Side-chain swaps in a nanobody against Se29

The starting design is a 125-residue nanobody that lies against a largely helical surface of Se29, an Alphabaculovirus protein. Every structure and binding effect here is computed rather than measured, and may be mistaken.

Target sequence: MNDVVEALTLAQIFTSLRLYHRAISCYNLAVHFFNLLKAHKQLDGSIIKMIDEKILKCVKKCQKLKNTIFINQSTKHYNQSTKQIFTLL

Starting nanobody, numbered sequentially rather than by an antibody scheme: QVQLVESGGGSVQAGGSLRLSCAASGSTSSIYVNGWFRQAPGKEREGVAALFRSTGQTYYADSVKGRFTVSLDNAKNTVYLQMNSLKPEDTALYYCAAYPARPGRRQPFSYIDYWGQGTQVTVSA

In the binder's CDR1, Tyr32 rests against target Glu6 and Thr9, hydrogen bonding to the latter, while Val33 meets Ile13. In CDR2, Phe52 covers target Leu10 and Phe14, and Tyr59 lies against Phe14, Leu19 and Arg22. Framework Phe37 touches target Ser16, which shares a backbone hydrogen bond with binder Gly47. In CDR3, Tyr99 meets target Thr9 and Ile13, Tyr111 hydrogen bonds to Gln12, and Phe109 sits among the hydrophobic Met1, Phe34, Leu37, Met50 and Ile51.

Each variant is compared with its parent, the best design up to that point. Swaps always refer to the binder.

Y32F+A101Y is predicted to be strongly favorable for binding. Phe32 stays against target Glu6 and Thr9 but gives up the hydrogen bond, and binder Tyr111 loses its bond to Gln12. Where Ala101 made no lasting contact, Tyr101 reaches target Asn2 and Glu6. The added coverage may outweigh the lost bonds, though neither swap is tested alone. This variant becomes the parent.

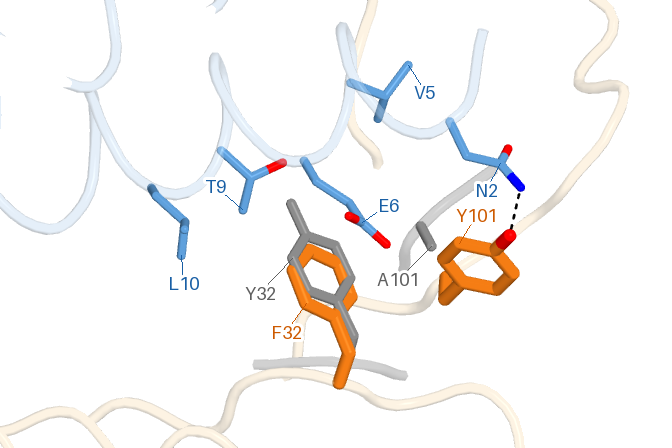
Y32F+A101Y near target Asn2, Glu6 and Thr9, with old side chains gray, new ones orange and target residues blue. Throughout, dashed lines are the polar contacts of just the one model drawn; the text goes by what most predictions agree on, which may be fewer bonds.

According to the prediction, F109Y+S110I binds far worse than the parent. Ser110 only grazed target Val5, but Phe109 was surrounded by mostly nonpolar side chains, where a hydroxyl could be costly to bury. The variant cannot be placed reliably on the target, so this remains a guess. Both swaps are dropped.

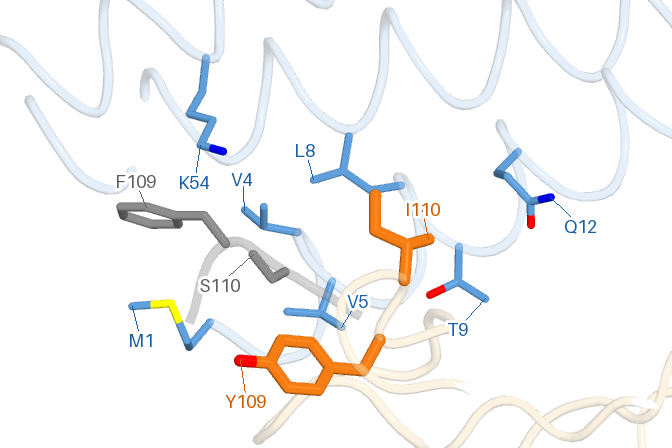
F109Y+S110I overlaid on the parent's pose, near target Met1, Val4, Val5 and Lys54.

Y101L+R105S+P108Y makes modelled binding much weaker, again without a dependable pose. Tyr101 lay against target Asn2 and Glu6, whereas Arg105 and Pro108 had no stable contacts. Removing the ring may matter, as may freeing a loop that proline stiffened. The parent stays.

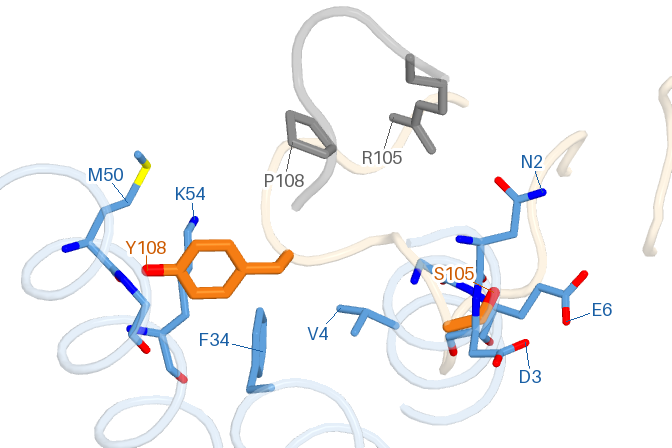
P108Y and R105S overlaid on the parent's pose, near target Asn2, Val4, Val5 and Met50.

Y59L+P103Q would seem to leave predicted affinity far lower. Tyr59 spanned target Phe14, Leu19 and Arg22, while Pro103 had no steady partner. The variant's placement is uncertain, and the old contacts cannot say which swap is responsible. Neither is kept.

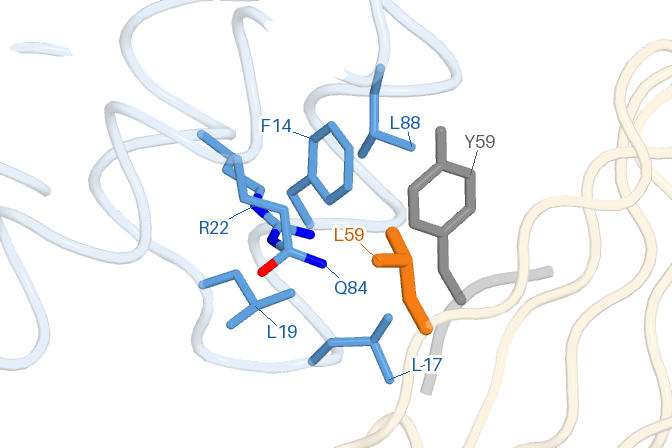
Y59L beside target Phe14, Leu17, Leu19 and Arg22.

Of the parent and S54R+S110D+Y111P, the better predicted binder is the variant. Both serines were nearly or wholly idle; now Arg54 forms a salt bridge with target Glu6, and Asp110 forms one with target Lys54. Pro111 keeps the tyrosine's contacts with Thr9 and Gln12 and adds Leu8. Complementary charges and a compact nonpolar ring plausibly share the credit. All three swaps carry forward, and in this new parent Tyr101 also hydrogen bonds to Glu6.

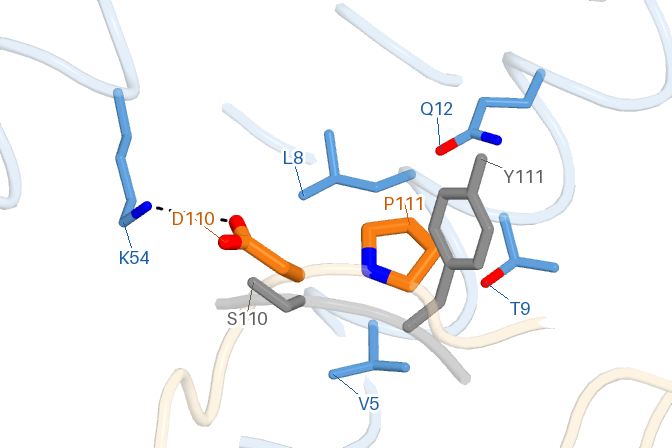
Y111P and S110D near target Leu8, Thr9, Gln12 and Lys54.

Y59V+P108Q looks like neither a better nor a worse binder in the model. Val59 retains target Phe14 and trades Arg22 for Leu17, while position 108 remains marginal. Binder Phe52 gains Phe14, but Tyr101 loses Asn2 and its bond to Glu6. Position 59 can apparently do without an aromatic ring here, but the parent is retained.

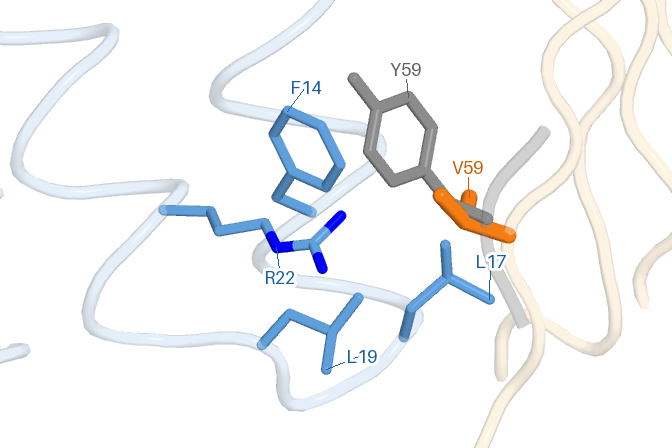
Y59V beside target Phe14, Leu17, Leu19 and Arg22.

R54Q+R102Y+D110S is computed to be strongly unfavorable. It removes the charges that paired with target Glu6 and Lys54, and replaces Arg102, which had no regular contact. No trustworthy pose emerges. Losing the salt bridges is the likeliest explanation, and the variant is discarded.

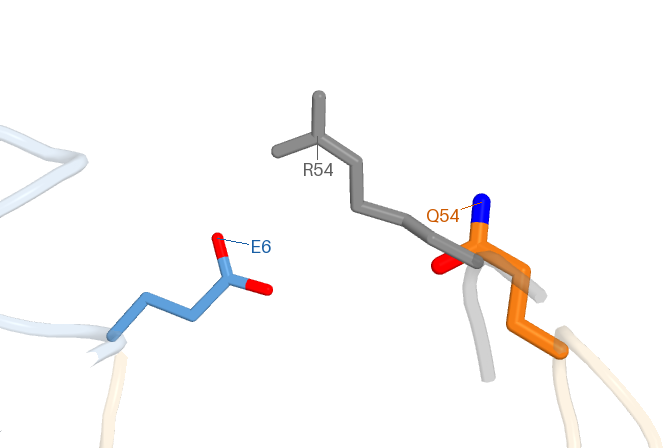
R54Q beside target Glu6.

The prediction has F32N+F109V binding far worse than the parent. Phe32 covered target Val5, Glu6 and Thr9, whereas Asn32 only brushes Glu6. Val109 skims Val5 and Leu8, abandoning the hydrophobic cluster that phenylalanine filled, and binder Tyr101 lets go of Glu6. Both replacements seem too small to preserve the fit, and neither is kept.

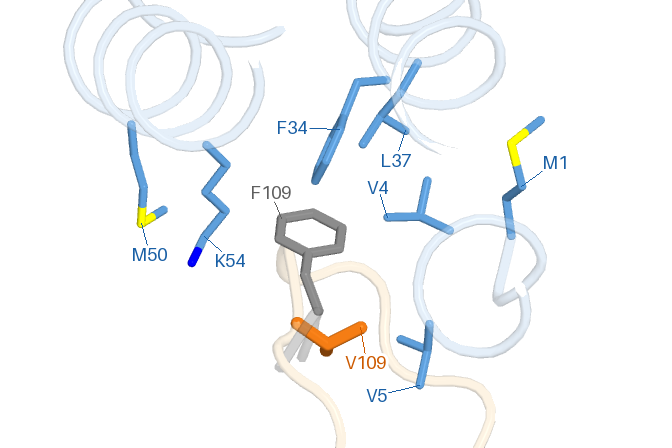
F109V near target Val4, Phe34, Leu37 and Met50.

F32Y+Y99F+P111S weakens predicted binding. Tyr32 recovers its hydrogen bond to target Thr9 but loses Val5, and Phe99 keeps Thr9 and Ile13. Ser111 makes only faint contacts where proline nestled against Leu8, Thr9 and Gln12, and binder Tyr101 loses Asn2 and its bond to Glu6. The restored hydrogen bond does not appear to repay these losses, so the parent stands.

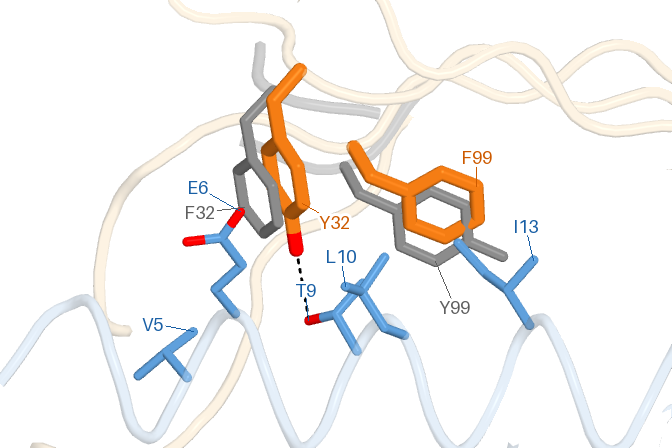
F32Y and Y99F near target Val5, Glu6, Thr9 and Ile13.

F32I+Y101S appears to leave computed affinity about where it was. Ile32 holds only target Glu6, and Ser101 just grazes the region that tyrosine covered, without the hydrogen bond. Binder Pro103 picks up Val5 while Pro111 loses Gln12. The thinner contacts do not explain the tie, which suggests that neither ring is indispensable. The parent is unchanged.

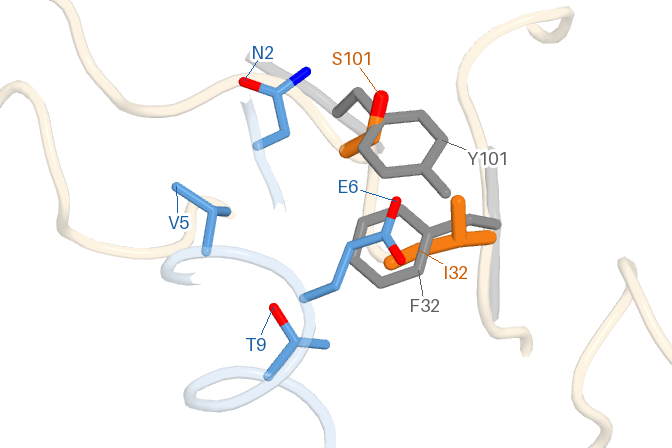
F32I+Y101S near target Asn2, Val5, Glu6 and Thr9.

Between the parent and V33I+R106S, the variant is predicted to bind better. Val33 reached only target Ile13, while isoleucine, one carbon larger, also meets Thr9 and Leu10. Position 106 makes no lasting contact before or after. A fuller fit against the helix is the natural reading, although removing the arginine could contribute. This variant becomes the parent.

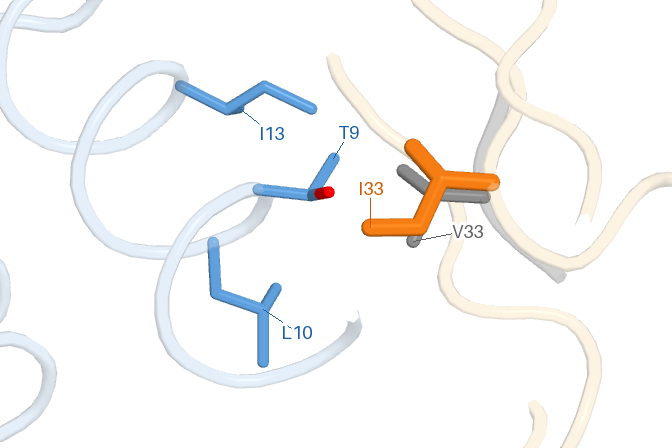
V33I beside target Thr9, Leu10 and Ile13.

Y59N+Y101F+F109I looks like a far worse binder in the model, and it docks differently. Asn59 leaves target Phe14 and Arg22 for Gln73, Ser74 and a hydrogen bond to the Phe70 backbone. Phe101 brushes Ile71 and Asn72, and Ile109 moves from the hydrophobic cluster to Thr15 and Ser16. Changing these interface residues together seems to undo the original fit, and the swaps are dropped.

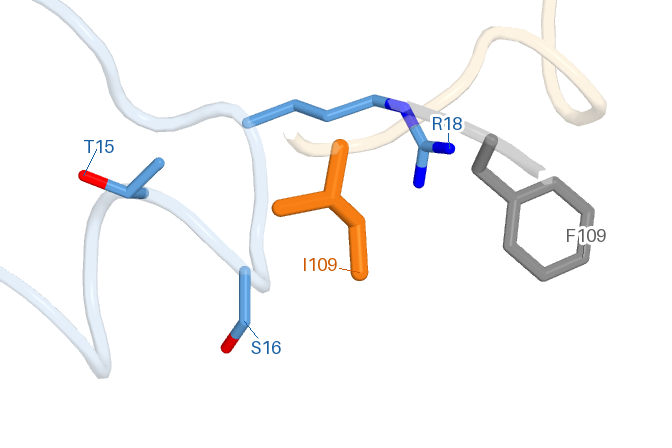
F109I near target Thr15, Ser16 and Arg18, with the parent overlaid on the variant's pose.

For I33Y+F109I, the predicted effect is strongly unfavorable. The binder shifts, with Tyr33 retaining only target Ile13 and Ile109 merely glancing off Val5. Binder Phe32 loses Val5 and Phe52 loses Glu6, though Phe37 gains Ser16. Tyrosine may be too bulky against the helix, and isoleucine a poor substitute for the ring at 109. The parent stays.

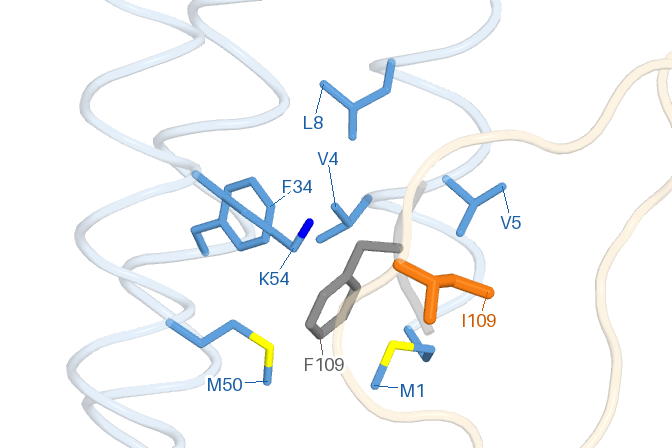
F109I near target Val4, Val5, Phe34 and Met50.

By the prediction, S106I+F109V binds worse than the parent. Val109 has no steady contact at all. Ile106 lightly touches target Leu43 and Ile47, which serine did not, and binder Phe52 gains Leu10, but these seem insufficient to make up for the vacated cluster. Neither swap is kept.

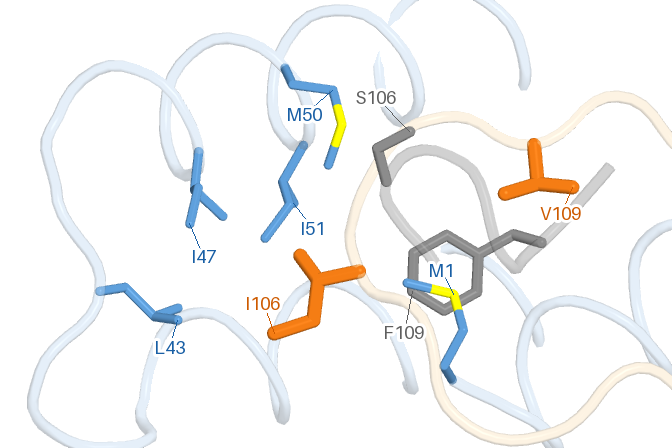
F109V+S106I near target Leu43, Ile47 and Met50, with the parent overlaid on the variant's pose.

Y59K+Y99K makes modelled binding much worse, leaving no credible pose. The tyrosines lay against target Phe14 and Arg22, and Thr9 and Ile13, respectively. Lysines would bring charge to largely nonpolar surfaces, with possible repulsion from Arg22. The variant is set aside.

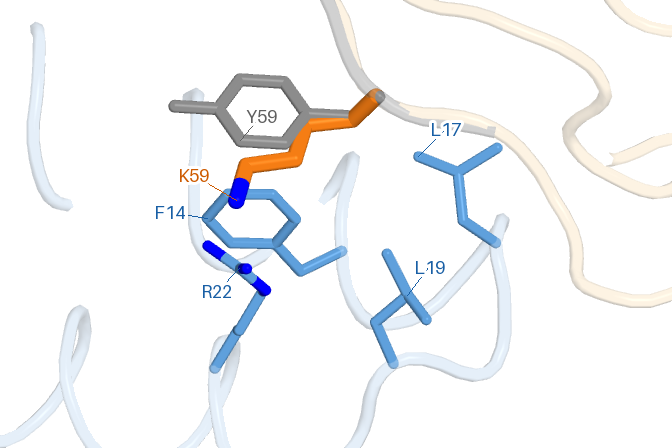
Y59K overlaid on the parent's pose, beside target Phe14, Leu19 and Arg22.

I33H+Y101D would seem to lower predicted affinity. His33 keeps target Thr9 and Ile13 but loses Leu10, and Asp101 disengages, perhaps repelled by Glu6. As the binder shifts, its Phe37, Ala50 and Phe52 gain contacts, but Phe32 loses Glu6 and Tyr99 leaves Thr9 and Ile13. The parent is retained.

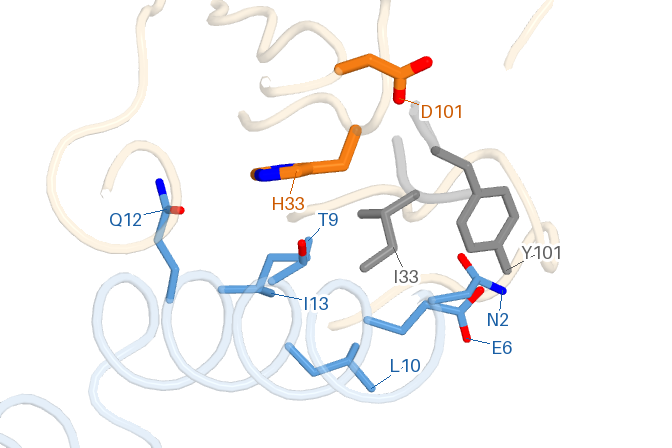
I33H+Y101D near target Glu6, Thr9, Leu10 and Ile13.

Of the parent and Y59I+P111H, the parent is by far the better predicted binder. Ile59 meets target Phe14 and Leu17, as the tolerated valine did. His111 hydrogen bonds to Gln12 but gives up proline's contacts with Leu8 and Thr9. Despite gains elsewhere, binder Phe32, Ile33 and Phe52 lose contacts along the same helix. Suspicion leans toward position 111, without proof, and both swaps are dropped.

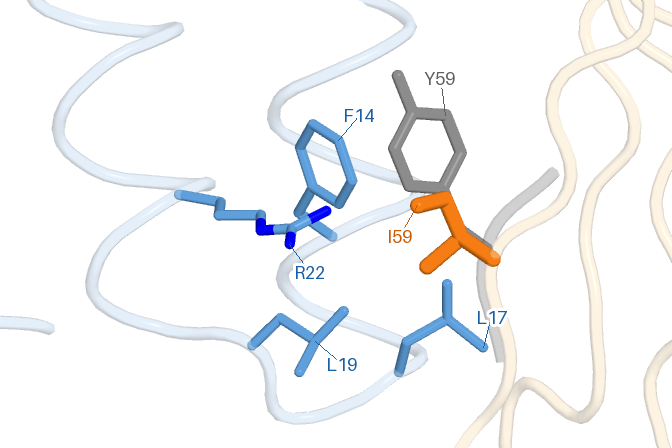
Y59I beside target Phe14, Leu17, Leu19 and Arg22.

F32D+R54Q looks like a far worse binder in the model, with no reliable placement. It puts a negative charge where Phe32 lay against target Val5, Glu6 and Thr9, and removes the arginine that paired with Glu6. Attraction to that glutamate plausibly turns into repulsion. The parent stays.

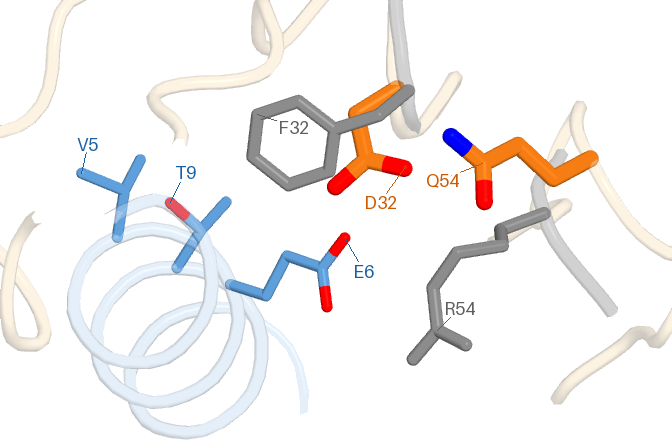
F32D+R54Q overlaid on the parent's pose, near target Val5, Glu6 and Thr9.

The best design overall carries Y32F+V33I+S54R+A101Y+R106S+S110D+Y111P. Its interface is modelled with confidence, and it is predicted to bind far better than the starting design.

Final sequence: QVQLVESGGGSVQAGGSLRLSCAASGSTSSIFINGWFRQAPGKEREGVAALFRRTGQTYYADSVKGRFTVSLDNAKNTVYLQMNSLKPEDTALYYCAAYPYRPGRSQPFDPIDYWGQGTQVTVSA

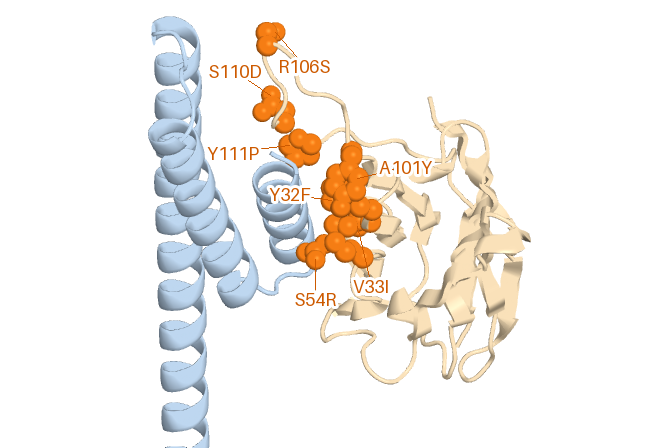
The final complex, with the target pale blue, the binder pale orange and side chains that differ from the start as orange spheres.

Against Se29, the predictions favor close, largely nonpolar coverage of the target helix from Val5 to Phe14. Binder Phe32, Ile33, Tyr99 and Pro111 supply much of it, with Tyr101 reaching Asn2 and Glu6, and the Gly47 backbone bonding to Ser16. They also favor phenylalanine at 109, set among target Val4, Phe34, Leu37 and Met50; every variant replacing it fares worse. Charge is favored where it has a partner, with binder Arg54 facing target Glu6 and binder Asp110 facing target Lys54. There is some latitude, since valine at 59 is tolerated, as is isoleucine at 32 together with serine at 101.

The predictions disfavor acidic residues near target Glu6, lysines at 59 and 99, larger rings at 33, and trading the snug fit of Pro111 for a polar side chain. Because the swaps always come in groups, these preferences for individual positions remain inferences.